The target is a VOC domain-containing protein from Allobranchiibius, possibly a single domain of it: MTQNTEPHAIQGAPSYIELGVEDADRARAFYGALFGWRMNGAAGPGQASTGGLNIGIHDHDPSSLLEVFFTVHDLDSAIAKVAELGGRIVGDIHAESAEFGRWVECDDDQGVRFGLRQPAG

The starting binder was a nanobody, numbered here sequentially along its chain: EVQLVESGGGVVQPGGSLRLSCVASRITYIIPLMAWYRQTPGNQRDWLATIDDRGRTRYADSVKGRFTVSRDNAKNTVYLQMNSLRPEDTALYYCRDQRFGYWGQGTLVTVSS

In silico complex, binder last:
Amino acid sequence: MTQNTEPHAIQGAPSYIELGVEDADRARAFYGALFGWRMNGAAGPGQASTGGLNIGIHDHDPSSLLEVFFTVHDLDSAIAKVAELGGRIVGDIHAESAEFGRWVECDDDQGVRFGLRQPAG
Amino acid sequence: EVQLVESGGGVVQPGGSLRLSCVASRITYIIPLMAWYRQTPGNQRDWLATIDDRGRTRYADSVKGRFTVSRDNAKNTVYLQMNSLRPEDTALYYCRDQRFGYWGQGTLVTVSS
């Protein structure tokens, strides 16, 4: 094994953020003006890169939340541990993709929404 | 991959009601953020309503007061109750996983006398 490690391979490190907003075009305008974000696509939902993390944006979301996805090395083990610790899975495990890997949404034992993500290897 | 299946479409007279259903094919999960859309030929799909896994909702102005989105998590089903239907509500109705963009195949609603 080389001495190099991937920056976001650390267990428990945040590696993606999903932003839920009412209006994605307003979010593009707001964060574009505030931070200089450049989103893919011309309009509507999409992704922005901040140089360290990708941020997905979706619209028509009454929750208006930021959801952080944390990296785990073994998603199945992490899911079992979430349940053991009093949390729960929200939805199901999504299939691997080259861009994101396997992932699932959770609530912790107090109802705080977060994501777990096992990057493609 | 998630598969969403809409049902409950049909032909109704103006002023009538219909209830649409959206069922996820992998019944072991609850859709965290589901939306309803509709589409007429030659047009983009129009957003109608959103519901999250805790029951919070949003509605497009065009359907507010007439349409109600709800869910039954025991059945892995999200519903769209459509009341006071009008001819302009004639469309193909879709459910969608709103966070990640997966679509159902649609169910047709026709409002005509």

All structures and binding outcomes below were predicted by computer, and none was measured in an experiment.

The first mutant changed the binder's threonine 50 to lysine in CDR2 and glutamine 98 to lysine in CDR3. Thr50 had hydrogen-bonded to the backbone of target His60 and lain against Pro62, while Gln98 had hydrogen-bonded to target Asp59. The change greatly decreased predicted affinity. No reliable pose emerged, perhaps because long, charged side chains could not reproduce these close polar contacts.

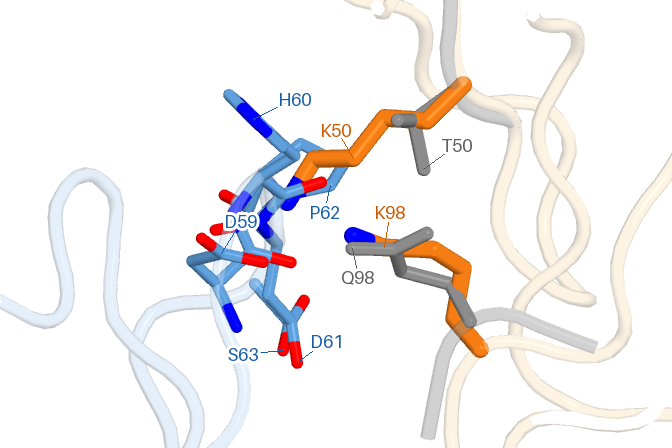
Threonine 50 to lysine and glutamine 98 to lysine, overlaid on the earlier pose by target Asp59, His60 and Pro62, with old side chains gray, new ones orange and target residues blue. In every panel, a dashed line is a polar contact in that particular model; the text follows the consensus of the predictions, so the two can differ.

The next mutant changed leucine 33 to tyrosine in CDR1, where the leucine had rested on target Asp61. Predicted binding diminished. The binder could not be placed with confidence, suggesting too little room for a ring.

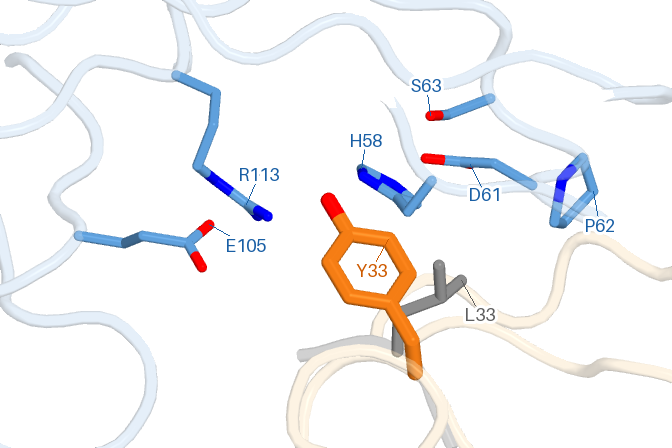
Leucine 33 to tyrosine, near target His58, Asp61 and Pro62.

Two CDR1 edits followed, tyrosine 29 to phenylalanine and proline 32 to arginine. Tyr29 had lain on the target loop at Gly91 and Asp92, and Pro32 on Val90. Introducing them gave tighter predicted binding, and both were kept. Phe29 extended its contacts to target Ile89 and Ile93. Arg32 formed salt bridges with target Asp61 and Glu105 and a hydrogen bond with His58. Pairing with these acids plausibly outweighed the like charge of target Arg113 nearby, although either edit could have contributed.

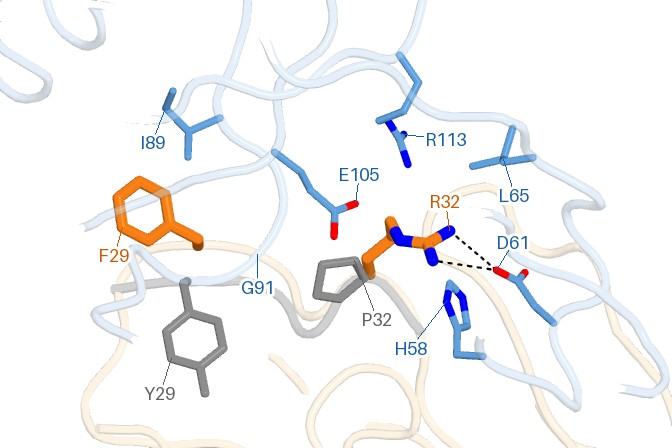
Proline 32 to arginine and tyrosine 29 to phenylalanine, with target Asp61, Ile89, Gly91 and Glu105.

Another mutant combined phenylalanine 29 to tyrosine, arginine 32 to asparagine and leucine 33 to phenylalanine. The old residues had touched the target's Ile89–Ile93 loop, its Asp61 and Glu105, and Asp61, respectively. Computed binding came out far weaker than for the best design so far. There was no dependable pose; both the lost charge and another ring at position 33 were plausible causes.

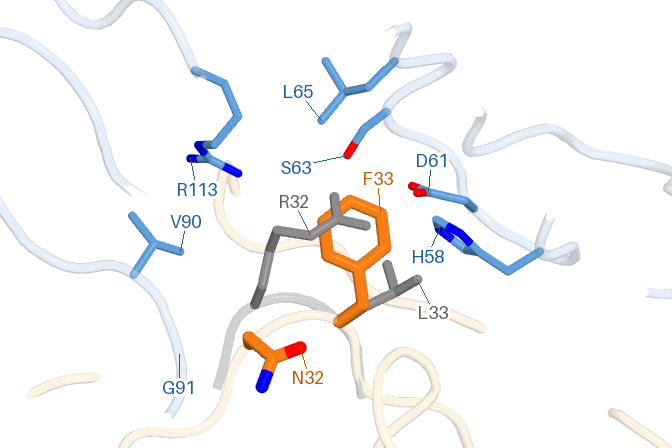
Arginine 32 to asparagine and leucine 33 to phenylalanine, overlaid on the earlier pose near target Asp61 and Val90.

Isoleucine 31 to lysine was evaluated with arginine 32 to glutamine. Ile31 had only grazed target Gly91 and Asp92, whereas Arg32 had held its salt bridges. The result was a looser predicted binder. In a different pose, Lys31 met target Trp103 and paired with Glu105, while Gln32 found no lasting partner. Moving the positive charge along by one residue apparently could not preserve the arrangement.

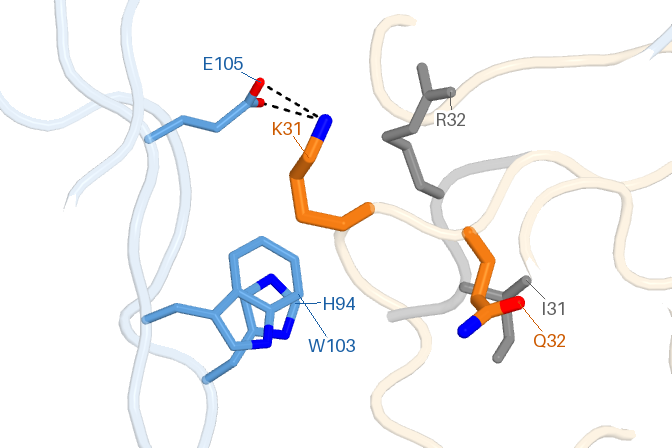
Arginine 32 to glutamine and isoleucine 31 to lysine, with the old binder overlaid on the new pose by target His94, Trp103 and Glu105.

Next came isoleucine 27 to valine, arginine 32 to alanine and leucine 33 to glutamine. Ile27 had touched target Asp92, and the other two had shared Asp61. These changes decreased the binder's predicted affinity. Gln33 hydrogen-bonded to Asp61, but Val27 lost contact and Ala32 only brushed the target. One neutral hydrogen bond was probably poor compensation for the arginine's salt bridges.

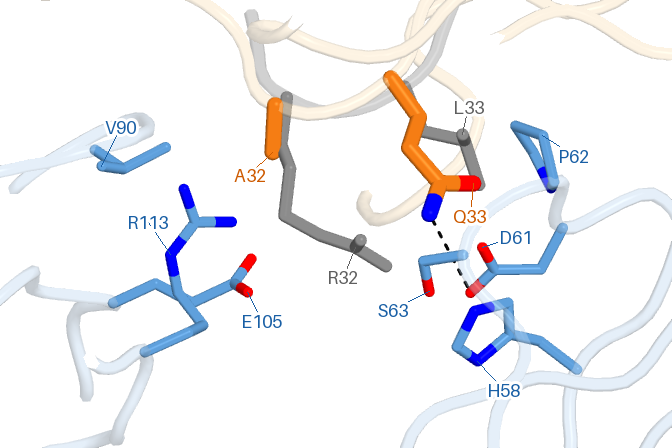
Arginine 32 to alanine and leucine 33 to glutamine, near target Asp61, Val90 and Glu105.

The following mutant carried aspartate 53 to tyrosine in CDR2 and phenylalanine 100 to histidine in CDR3. Asp53 had paired with target Arg88 and Arg113, and Phe100 had leaned on target His94 and Trp103. Predicted binding was greatly diminished. No trustworthy pose remained, but the edits removed an acid from between two arginines and made a hydrophobic contact more polar, and either might have been costly.

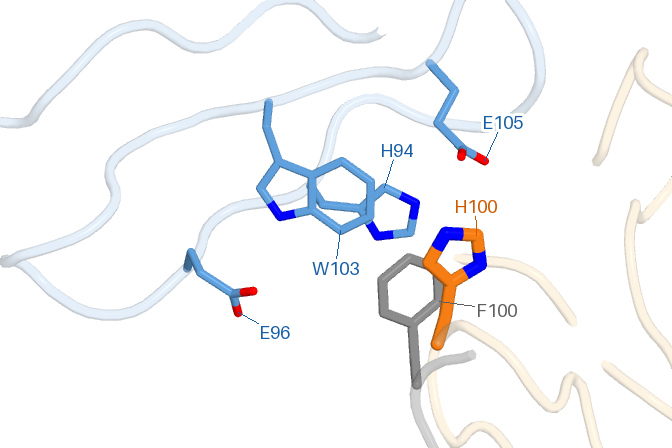
Phenylalanine 100 to histidine, beside target His94 and Trp103.

Isoleucine 30 to valine was then paired with phenylalanine 100 to leucine. Ile30 had made a backbone-to-backbone hydrogen bond with target Gly91, and Phe100 had lain against His94 and Trp103. Introducing the pair tightened modelled binding, and both edits were carried forward. Val30 settled on target Val90 and bonded through its backbone to Asp92, as did the binder's Phe29. Leu100 kept the phenylalanine's partners. CDR1 may have seated more closely, though the two edits were not separated.

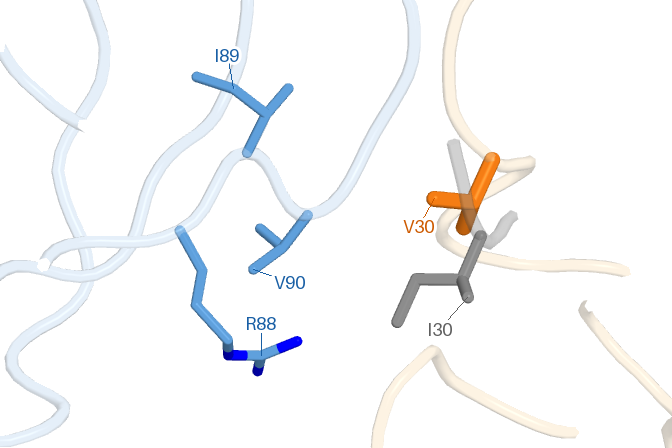
Isoleucine 30 to valine, beside target Arg88, Ile89 and Val90.

A single CDR2 edit, arginine 58 to serine, replaced a residue that had formed a salt bridge with target Glu22. Predicted binding came out stronger than for the best design so far, and the serine stayed. It made only glancing contact with target Glu22 and Pro62, so the contacts did not explain the gain. Evidently this salt bridge was dispensable.

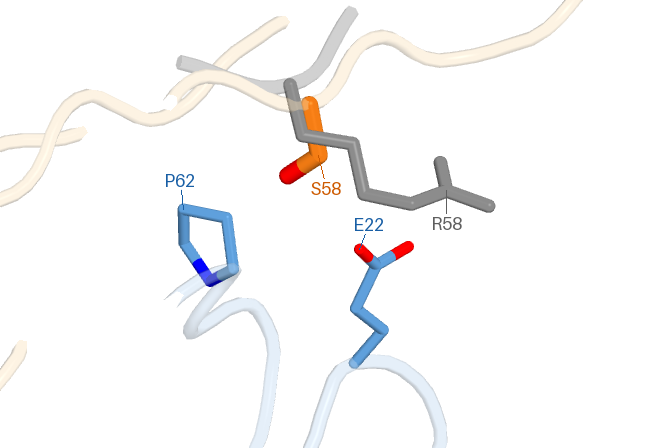
Arginine 58 to serine, near target Glu22 and Pro62.

Three reversions were evaluated together: arginine 32 to proline, serine 58 to arginine and leucine 100 to phenylalanine. Arg32 had by now paired with target Asp61, Glu67 and Glu105, Ser58 had skimmed Glu22, and Leu100 had touched His94 and Trp103. The mutant was a far looser predicted binder. Arg58 regained its salt bridge, but Pro32 merely rested on target Val90 and Gly91, and Phe100 retained only Trp103. The lost ion pairs at position 32 probably contributed.

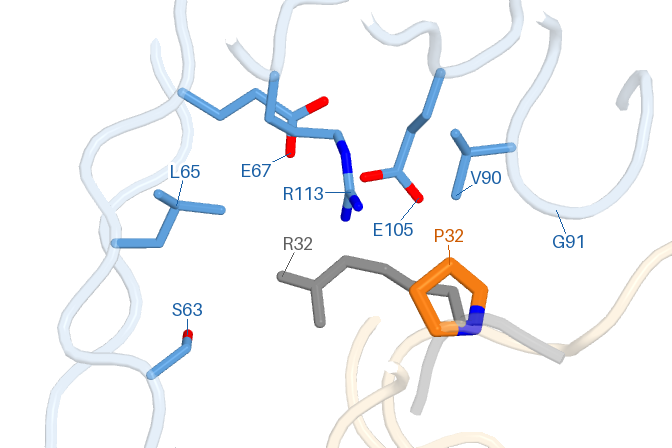
Arginine 32 to proline, with target Glu67, Val90, Gly91 and Glu105.

Within CDR2, threonine 50 to leucine was combined with aspartate 53 to glutamate. Thr50 had bonded to the backbone of target His60, and Asp53 had bridged Arg88 and Arg113. The change sharply decreased predicted affinity. No convincing pose was found. Leucine lacks a hydroxyl, and glutamate holds the same charge farther out, so either could have spoiled a close fit.

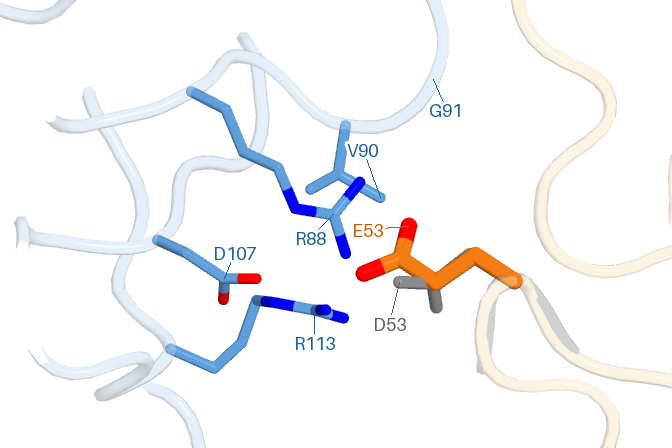
Aspartate 53 to glutamate, overlaid on the earlier pose by target Arg88 and Arg113.

Another mutant carried isoleucine 27 to arginine and threonine 50 to methionine. Ile27 had scarcely reached target Asp92, while Thr50 had held its hydrogen bond to His60. Computed binding was greatly diminished. Arg27 stayed marginal, and Met50 still lay on target His60 and Pro62 but without that bond. With the lysine and leucine results, this suggested that position 50 needed a small side chain with a hydroxyl.

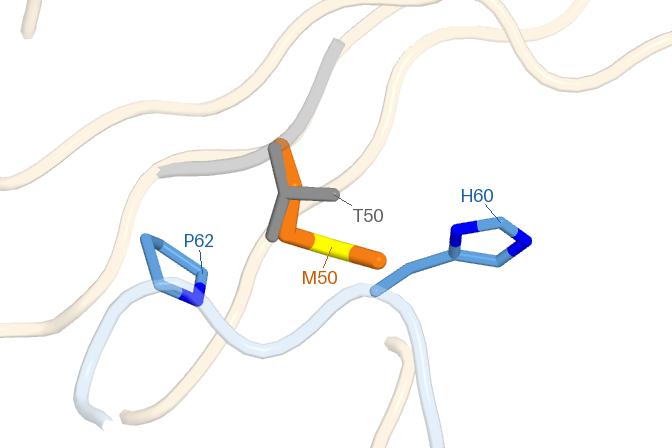
Threonine 50 to methionine, against target His60 and Pro62.

The next set comprised isoleucine 27 to valine, arginine 32 to methionine and aspartate 53 to glycine. Ile27 had been peripheral, but Arg32 had engaged the target's acids and Asp53 its arginines. Introducing these edits gave much looser predicted binding. The pose was uncertain, probably because two sets of salt bridges were removed at once.

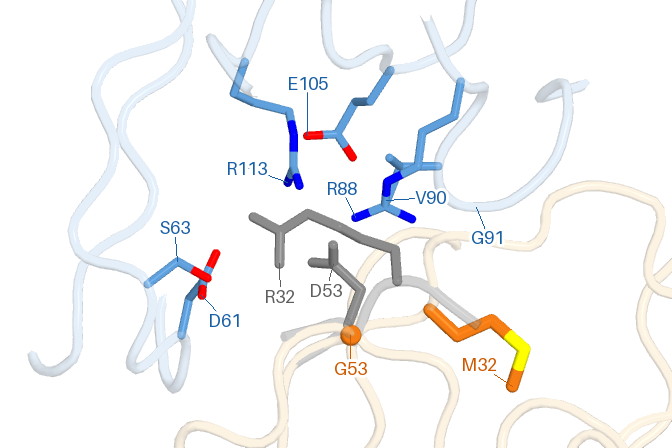
Arginine 32 to methionine and aspartate 53 to glycine, overlaid on the earlier pose near target Asp61, Arg88, Glu105 and Arg113.

Phenylalanine 29 to leucine, valine 30 to alanine and leucine 100 to phenylalanine came next. Phe29 had covered target Ile79, Ile89, Gly91 and Asp92, Val30 had held Val90 and Gly91, and Leu100 had met His94 and Trp103. Modelled binding came out far weaker than for the best design so far. Neither Leu29 nor Ala30 kept a stable contact, Phe100 touched only Trp103, and the binder's Arg32 lost target Asp61. CDR1 seemed to have slipped off the target loop.

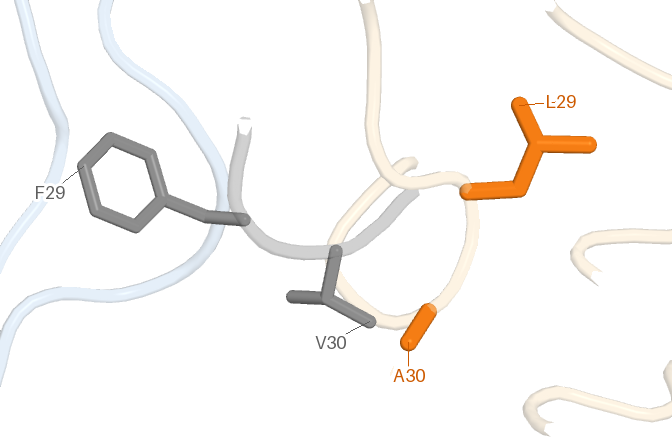
Phenylalanine 29 to leucine and valine 30 to alanine, with the old binder overlaid on the new pose and no target residue near enough to draw.

Arginine 99 to phenylalanine was evaluated alone in CDR3. The arginine had lain across the target's strand residues Glu18, His58 and Trp103 and formed a salt bridge with Glu105. The result was a looser predicted binder. Phe99 touched the same residues without the salt bridge, and some CDR1 contacts vanished, suggesting that this acidic surface wanted charge as well as bulk.

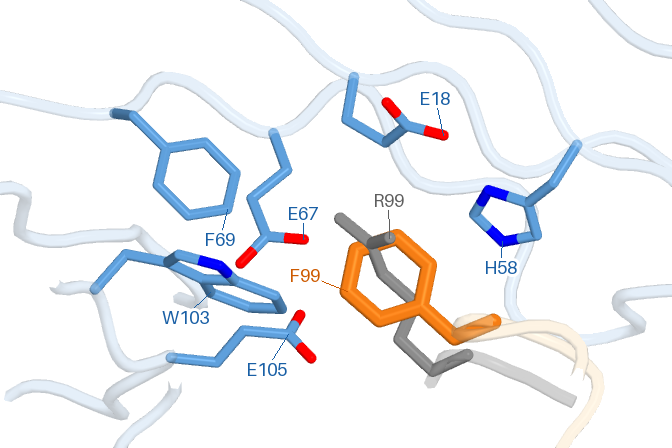
Arginine 99 to phenylalanine, among target Glu18, His58, Trp103 and Glu105.

In CDR2, threonine 57 to leucine altered a residue that had only brushed target Pro62. The change left predicted affinity about the same and was not kept. Leucine made equally little contact, as might be expected at the margin of an interface.

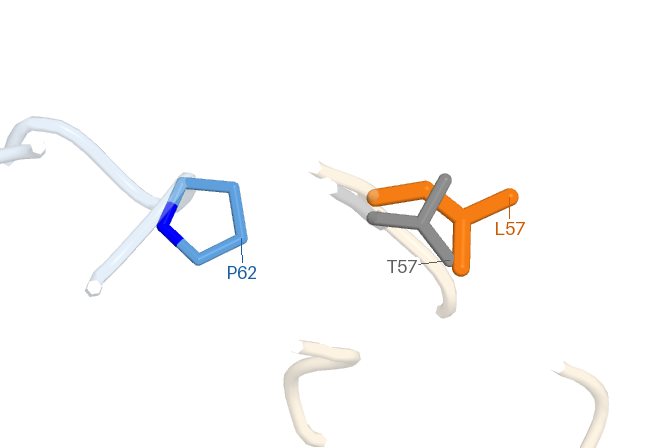
Threonine 57 to leucine, near target Pro62.

A further mutant carried phenylalanine 29 to asparagine, valine 30 to tyrosine and methionine 34 to valine. Phe29 and Val30 had gripped the target's Ile89–Asp92 stretch, while Met34 had made no lasting contact. Predicted binding was enhanced, and all three edits were adopted. Asn29 hydrogen-bonded to the backbone of target Gly91 and, through its own backbone, to Asp92. Tyr30 covered target Val90 and Gly91 and hydrogen-bonded to Arg88 and the Gly91 backbone. Val34 made no stable contact, and the binder's Ser58 now bonded to target Glu22. Polar bonds to the loop plausibly more than replaced the phenylalanine's packing, though no edit was isolated.

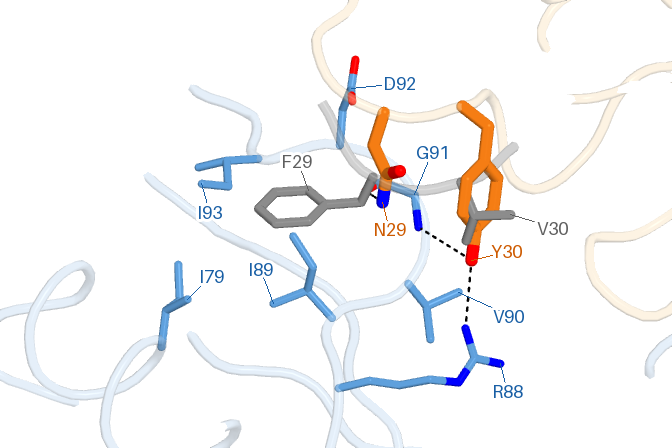
Phenylalanine 29 to asparagine and valine 30 to tyrosine, along target Arg88, Val90, Gly91 and Asp92.

Tyrosine 30 to isoleucine was then combined with arginine 32 to proline and leucine 100 to lysine. Tyr30 had bonded to target Arg88 and Gly91, Arg32 had paired with Asp61 and Glu105, and Leu100 had rested on His94 and Trp103. Introducing them loosened predicted binding. Lys100 kept those partners and added a salt bridge to target Asp92, but Ile30 retained only a backbone bond to Gly91, and Pro32 only its contact with Val90. The binder's Thr28 and Asn29 also let go of Asp92. The new ion pair apparently could not offset the losses in CDR1.

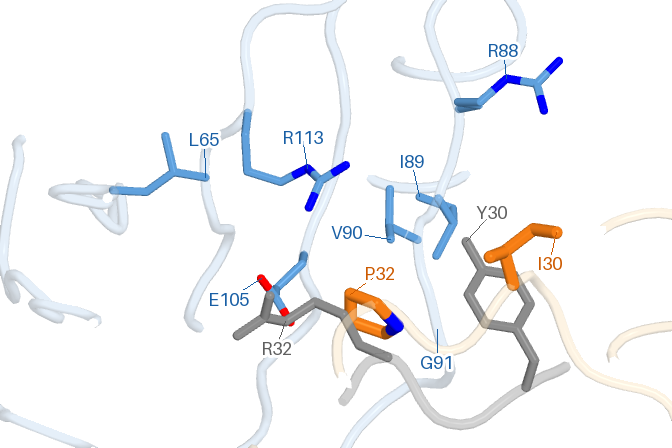
Arginine 32 to proline and tyrosine 30 to isoleucine, near target Arg88, Val90, Gly91 and Glu105.

The best design overall differed from the start by Asn29, Tyr30, Arg32, Val34, Ser58 and Leu100. It had a confidently modelled interface and was predicted to bind far better than the starting nanobody: EVQLVESGGGVVQPGGSLRLSCVASRITNYIRLVAWYRQTPGNQRDWLATIDDRGRTSYADSVKGRFTVSRDNAKNTVYLQMNSLRPEDTALYYCRDQRLGYWGQGTLVTVSS

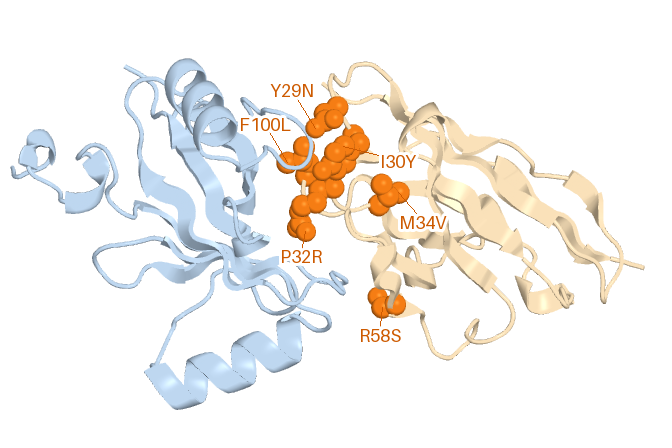
The whole final complex, with the target pale blue, the binder pale orange and the side chains that differ from the start as orange spheres.

The predictions favored a binder that matched this target's charges site by site: Arg32 against target Asp61 and Glu105, Arg99 against Glu105, and the short acid Asp53 between target Arg88 and Arg113. They favored Thr50 for its hydrogen bond to the backbone of target His60, with the binder's Gln98 bonding to neighboring Asp59. The target's Arg88–Asp92 loop was best met by Asn29 and Tyr30, which together supplied hydrogen bonds and an aromatic surface. Leucine suited position 33, against target Asp61, and position 100, against His94 and Trp103. Serine was preferred to arginine at position 58, and position 57 tolerated leucine.

The predictions disfavored a ring at position 33, longer side chains at 50, any tested replacement of Arg32 or Asp53, phenylalanine at 99, and leucine at 29 with alanine at 30. Only the preferences at 33, 57, 58 and 99 rested on single edits; the others were inferred from combinations.